The target is a DUF2845 domain-containing protein from Acinetobacter.

Target sequence: MKLRHALMLSLFISGSVIAGTSTNTVRTISGQLISIGDSYADMSTRIAQPPISMHTYEKKEGKTTVTVSNYIYEIDQIYYTFTVIENHIRHIEWTRKDL

Starting binder sequence: SNDLMSPEDFQMSMQIQKVVRDYVKKNGDIDEDKAKELAKEIAKAVDPDGKMDIKARPVKIKDKVLGTQPILQVDIEDKDGERRLYFNTTPRKQ

This is the structural model for those sequences.
């Protein structure tokens, strides 16, 4: 819904960015699974290549502050963004490179 | 904001990543002087109006799986706040 309507309107507005697609599980090139809830160490081991970038920031959750790390991997024609909080994957999003 | 990287931050990260990758391909390892030059190249790409303060420095980060990784730390400050981005500068195969 959002993507289809946004694409039609975005062509005339210019400057809108298309959000990626959320998923719960990614299969690596070697056939291993990476899922929400997995540790960063397992994720890094299964991907077996360095991320291209990481964006980190602090956010407040109630009275505590947590570090949010967004790791971006380029695997074939797809950018994967893994959001890691407290050493575990909270969110996975992907977009194709040619989009 | 929630846990997700905003589309705008993702787009800027991709623009910077391209500038960094092209620079590393041409110039090799990034030392402090090269990082200062690279910060200017980044600014040309993402801050043509001169509204941001962009600084870059090389750091090394130990990864338990991948070992020591060469990283460009990019700090961006504007009127709305600051961001810290990290870009892996390991030369990549074609």

Every structure and binding outcome here comes from computation rather than measurement.

## Step 1: Position 66

In the starting binder, our first reference, loop residue L66 rests against target Q49 and P50. Does L66->H help or harm binding?

Prediction: Neither, really, so the reference stays. Histidine keeps both contacts, reaches target A48 and hydrogen-bonds to the backbone of target Q49. A ring seems an adequate substitute for leucine.

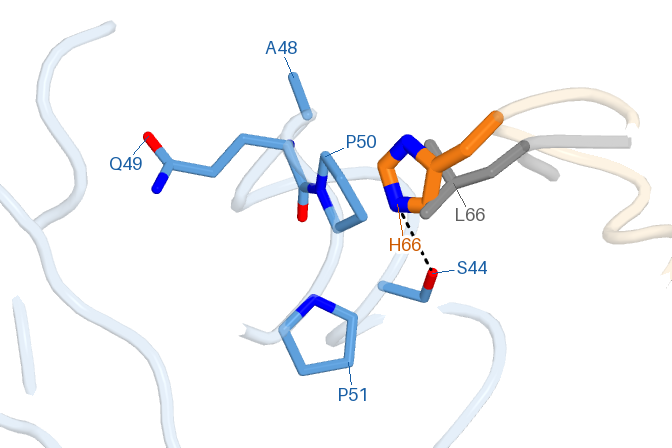
L66->H, with the old side chain gray, the new one orange, and target A48, Q49 and P50 blue. Each close-up shows one of several predicted models, with close polar atoms joined by dashes; the description keeps to bonds found in a majority of the models.

## Step 2: Positions 3 and 66

Binder loop residue D3 forms salt bridges with target K59 and R90, while L66 meets target Q49 and P50. Does D3->W + L66->F retain, exceed or fall short of the reference's binding?

Prediction: Retains it, and the reference is unchanged. W3 lies against target K59, E61, V68 and I85, perhaps offsetting the lost salt bridges. F66 adds target A48.

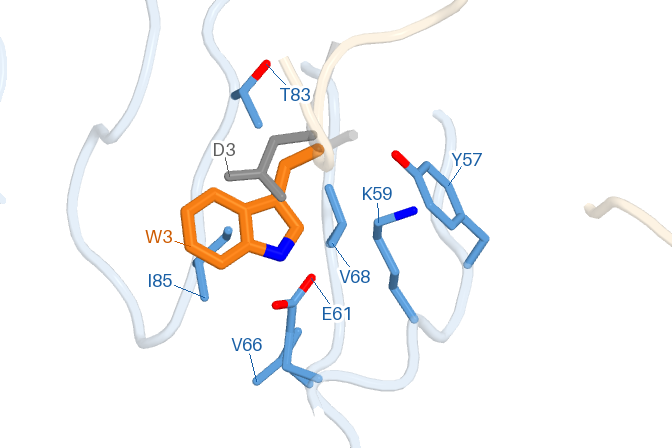
D3->W beside target K59, E61, V68 and I85.

## Step 3: Position 86

Y86, in the binder's third strand, pairs backbones with target M54 and touches target M54 and T56. What is the expected effect of Y86->M?

Prediction: Essentially none, so the reference stays. Methionine keeps the pairing and packing with target M54, suggesting that the tyrosine ring is dispensable.

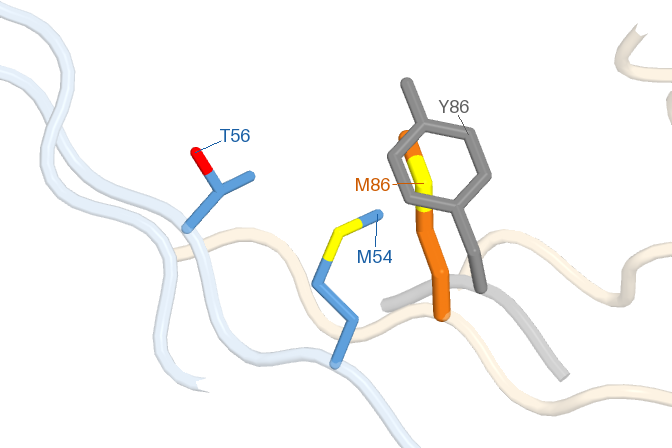
Y86->M beside target M54 and T56.

## Step 4: Position 71

I71, in the binder's second strand, makes no lasting target contact. Would I71->Y help or hurt the interaction?

Prediction: Help greatly, and this becomes the reference. Y71 reaches target M54, and binder Q69 now meets target P50. The longer aromatic side chain probably covers a nonpolar patch beyond isoleucine's reach.

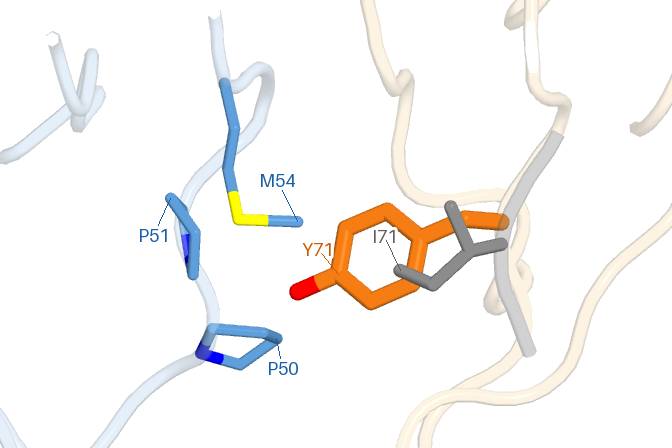
I71->Y beside target P50, P51 and M54.

## Step 5: Positions 71 and 83

Binder Y71 covers target M54, while R83 in the third strand grazes target H55. Does Y71->S + R83->K help or harm binding?

Prediction: Harms it, so the pair is dropped. Neither new residue holds a target contact. Given step 4, losing the ring is the likelier cause, though K83 may contribute.

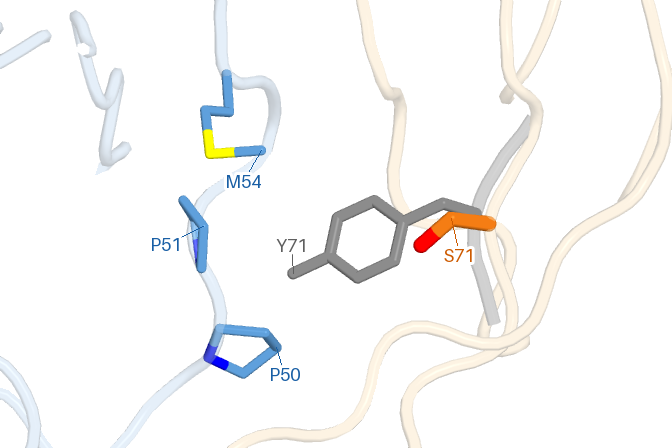
Y71->S near target P50, P51 and M54.

## Step 6: Positions 84 and 87

On the binder's third strand, R84 brushes target M54, H55 and T56, and F87 rests on target S53. How does R84->N + F87->R compare with the reference?

Prediction: It falls far short and is set aside. The binder cannot be placed reliably on the target, so contacts offer no explanation.

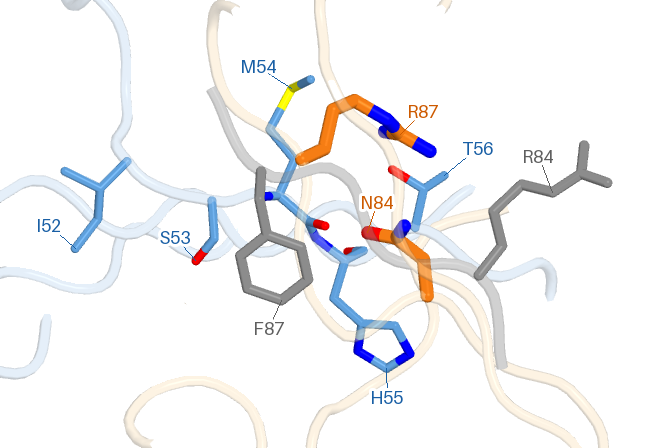
R84->N + F87->R laid onto the reference's pose, beside target I52 through T56.

## Step 7: Position 10

F10, in the binder's first helix, sits against target I72 and Y79. What should F10->N do to binding?

Prediction: Diminish it, so F10 stays. Asparagine only skims target E93, while binder M5 loses target I72 and binder M14 loses target I52. A small polar side chain seems poorly suited to this hydrophobic patch.

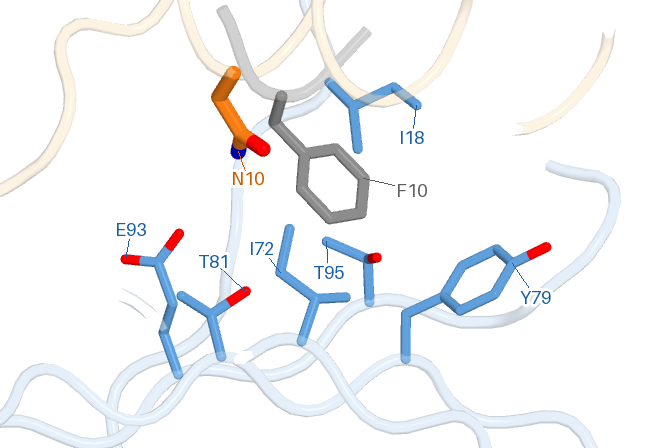
F10->N near target I72, Y79 and E93.

## Step 8: Position 21

R21, in the same binder helix, forms a salt bridge with target E74 but lies near positively charged target K97. Would R21->V help or hurt?

Prediction: Neither, really, and the reference stands. Valine has no persistent target contact. The lost attraction and repulsion may roughly cancel.

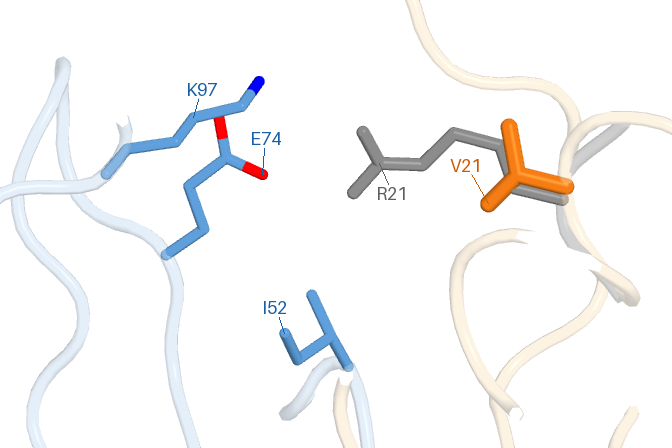
R21->V near target I52, E74 and K97.

## Step 9: Positions 65 and 71

Binder loop residue V65 touches target T45, and Y71 covers target M54. Is V65->D + Y71->T helpful or harmful to binding?

Prediction: Very harmful, so neither is kept. Binder D65 and K64 hydrogen-bond to target T45, but T71 loses target M54. The new polar contacts apparently cannot replace the ring, and the added charge may carry its own cost.

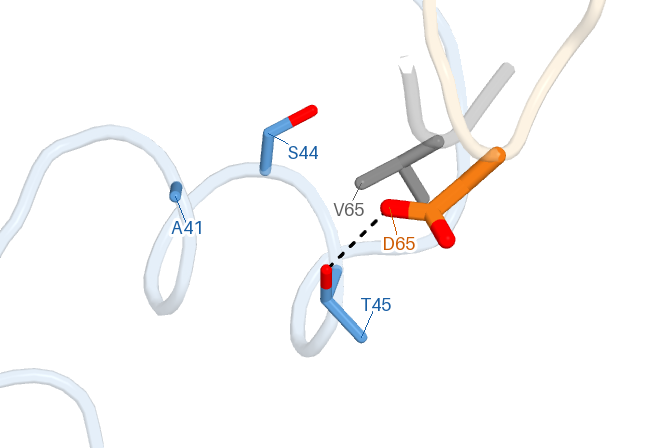
V65->D beside target A41, S44 and T45.

## Step 10: Positions 10 and 86

Binder F10 contacts target I72 and Y79, while Y86 pairs with target M54. Does F10->L + Y86->M match, exceed or fall short of the reference's binding?

Prediction: Falls short, and the reference stays. M86 preserves the pairing, but L10 meets target I18 instead of I72 and Y79. Since Y86->M is neutral in step 3, leucine is the likelier cause: hydrophobicity alone seems insufficient at position 10.

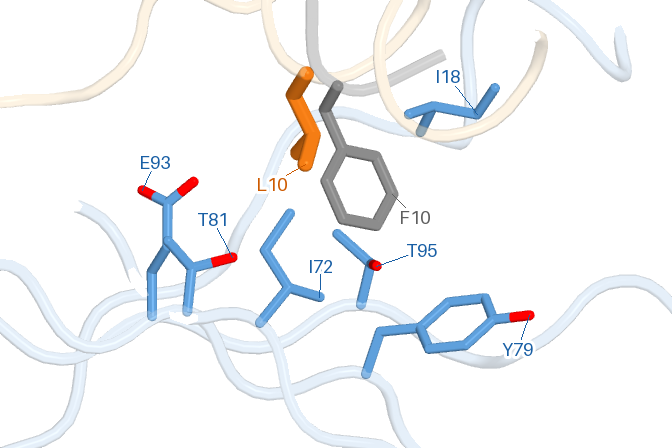
F10->L near target I18, I72 and Y79.

## Step 11: Positions 86 and 87

Binder Y86 pairs with target M54, and F87 lies against target S53. What effect is expected from Y86->F + F87->R?

Prediction: Weaker binding, so both are dropped. The binder shifts, with R87 taking over the pairing to target M54 and F86 moving to target H55. As in step 6, arginine at 87 may unsettle the strand, but it is never tested alone.

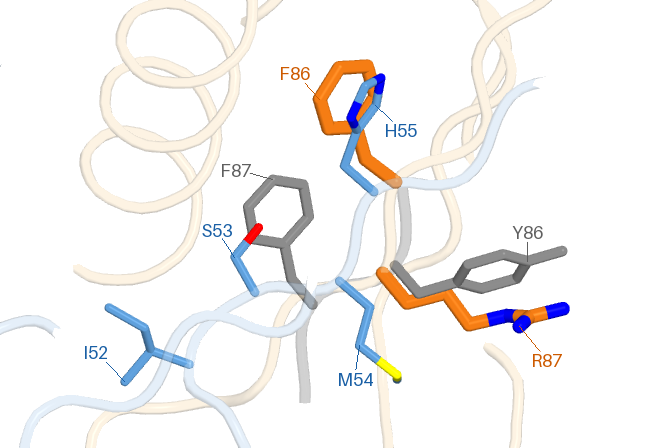
Y86->F + F87->R beside target S53, M54 and H55.

## Step 12: Positions 3 and 83

Binder D3 makes a salt bridge with target K59, a backbone hydrogen bond to target Y57 and contact with target I85. Binder R83 grazes target H55. Would D3->S + R83->L help or hurt?

Prediction: Hurt, leaving the reference in place. L83 settles against target H55, but S3 merely brushes target T83. Losing the loop's anchor probably outweighs the added packing.

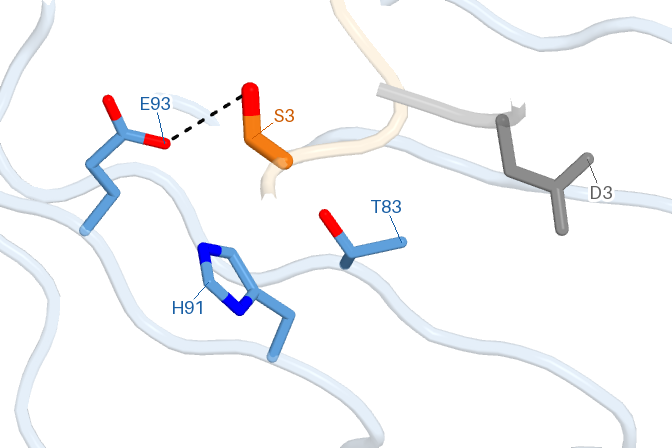
D3->S near target T83, H91 and E93, with the old binder laid onto the new pose.

## Step 13: Position 66

Binder L66 now lies across target A48, Q49 and P50. Does L66->R help or harm binding?

Prediction: Harms it greatly, so L66 stays. Arginine hydrogen-bonds to the backbone of target A48 but packs only against target P50, which binder N88 no longer touches. The binder's R21 salt bridge also disappears. With histidine and phenylalanine tolerated earlier, the long, charged side chain is the likely problem.

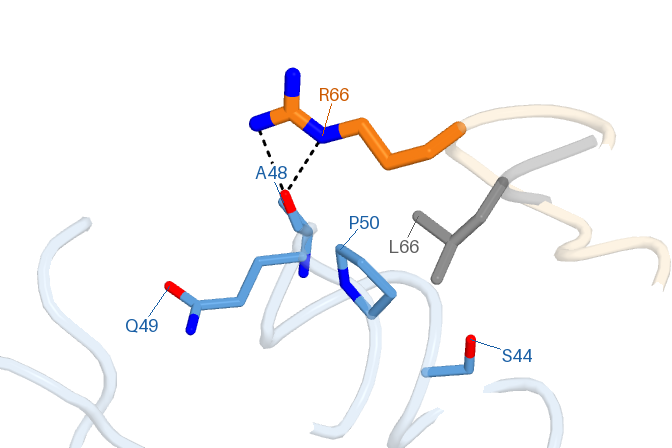
L66->R beside target A48, Q49 and P50.

## Step 14: Positions 4 and 84

Binder loop residue L4 touches target H91, while R84 skims target M54, H55 and T56. Does L4->A + R84->H retain, exceed or fall short of the reference's binding?

Prediction: Exceeds it, becoming the reference. A4 keeps target H91, and its neighbours N2, D3 and M5 gain contacts with target K59, R90 and T81, respectively. H84 pairs backbones with target T56, though that bond also appears without benefit in steps 1 and 3. The loop may sit better, but neither replacement can be credited alone.

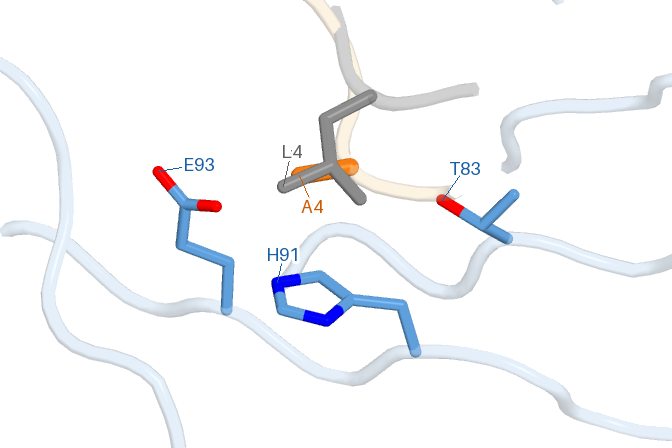
L4->A beside target T83, H91 and E93.

## Step 15: Position 13

S13, in the binder's first helix, only just reaches target S53 and I72. What is the expected effect of S13->Y?

Prediction: Diminished binding, so S13 stays. Tyrosine meets target H55, but binder D9 and R83 lose that residue, and binder M5 loses target T81. The bulky ring probably crowds its neighbours.

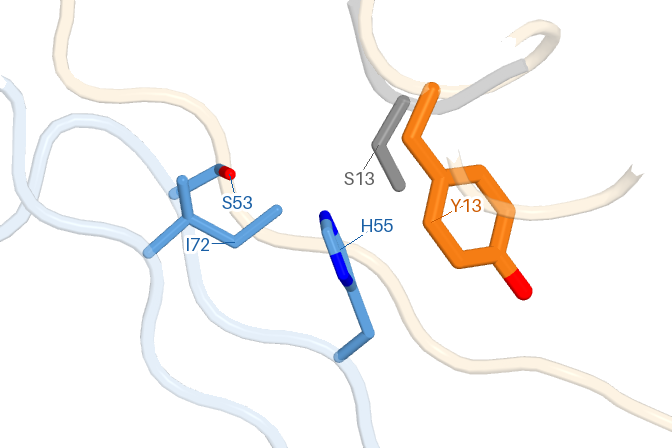
S13->Y beside target S53, H55 and I72.

## Step 16: Positions 4 and 88

Binder A4 touches target H91. N88, in the third strand, pairs backbones with target I52 and rests against target P50 and I52. Would A4->S + N88->Y help or hurt?

Prediction: Neither, really, so the reference stands. Both positions keep their contacts, and binder Y71 gains a hydrogen bond to the backbone of target P51. Position 88 may contribute mainly through its backbone.

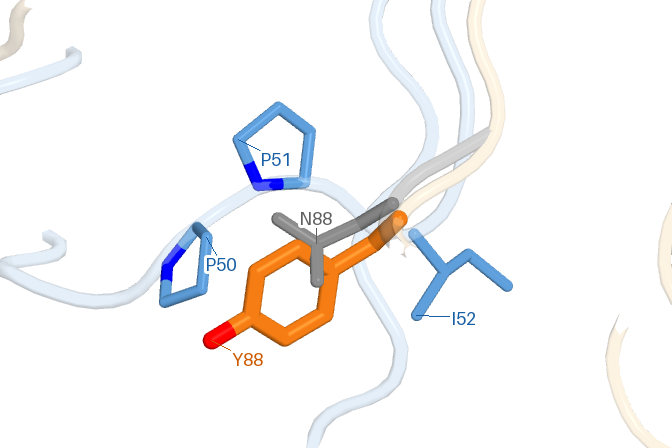
N88->Y beside target P50, P51 and I52.

## Step 17: Positions 17 and 86

Q17, in the binder's first helix, touches target I52, while Y86 pairs with target M54. Does Q17->L + Y86->H help or harm binding?

Prediction: Helps, and both are carried forward. Both positions keep their partners, and binder Y71 hydrogen-bonds to target P51, as in the neutral step 16. Leucine may suit nonpolar I52 better than glutamine does, but the contacts do not reveal which replacement matters.

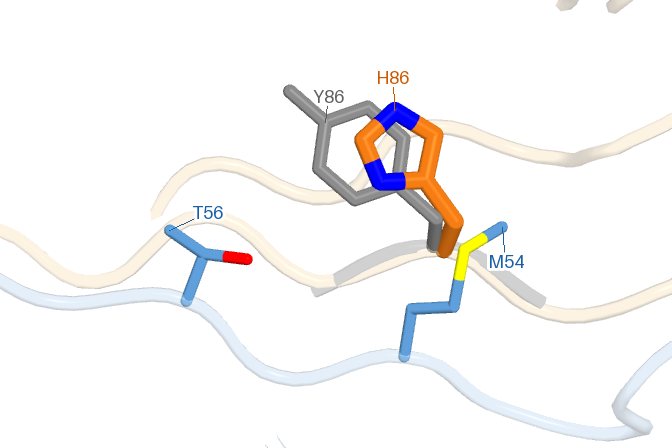
Y86->H beside target M54 and T56.

## What the predictions favor

The best design carries L4->A + Q17->L + I71->Y + R84->H + Y86->H and is predicted to bind far better than the start.

Final sequence: SNDAMSPEDFQMSMQILKVVRDYVKKNGDIDEDKAKELAKEIAKAVDPDGKMDIKARPVKIKDKVLGTQPYLQVDIEDKDGERHLHFNTTPRKQ

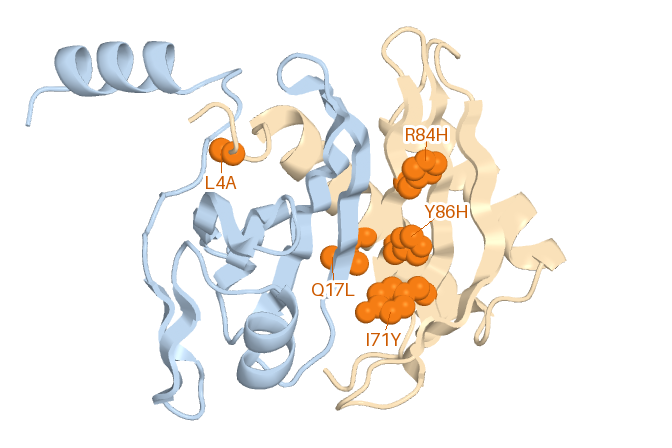
The final complex, with the target pale blue, the binder pale orange and side chains that differ from the start as orange spheres.

The predictions most clearly favor two aromatic binder residues: Y71 against target M54, and F10 against target I72 and Y79. Every variant with a smaller side chain at either position fares worse. They also favor a strand whose positions 84, 86 and 88 pair with the backbone of target T56, M54 and I52, with some freedom of side chain at 86 and 88.

Around this core, the favored binder has leucine or an uncharged ring at 66 and a small residue at 13. Paired replacements give more tentative support to aspartate at 3 near target K59 and R90, a small residue at 4, leucine at 17, histidines at 84 and 86, and phenylalanine at 87. The salt bridge from position 21 appears optional. The predictions argue against tyrosine at 13, arginine at 66 and probably at 87, and giving up nonpolar packing for an extra hydrogen bond.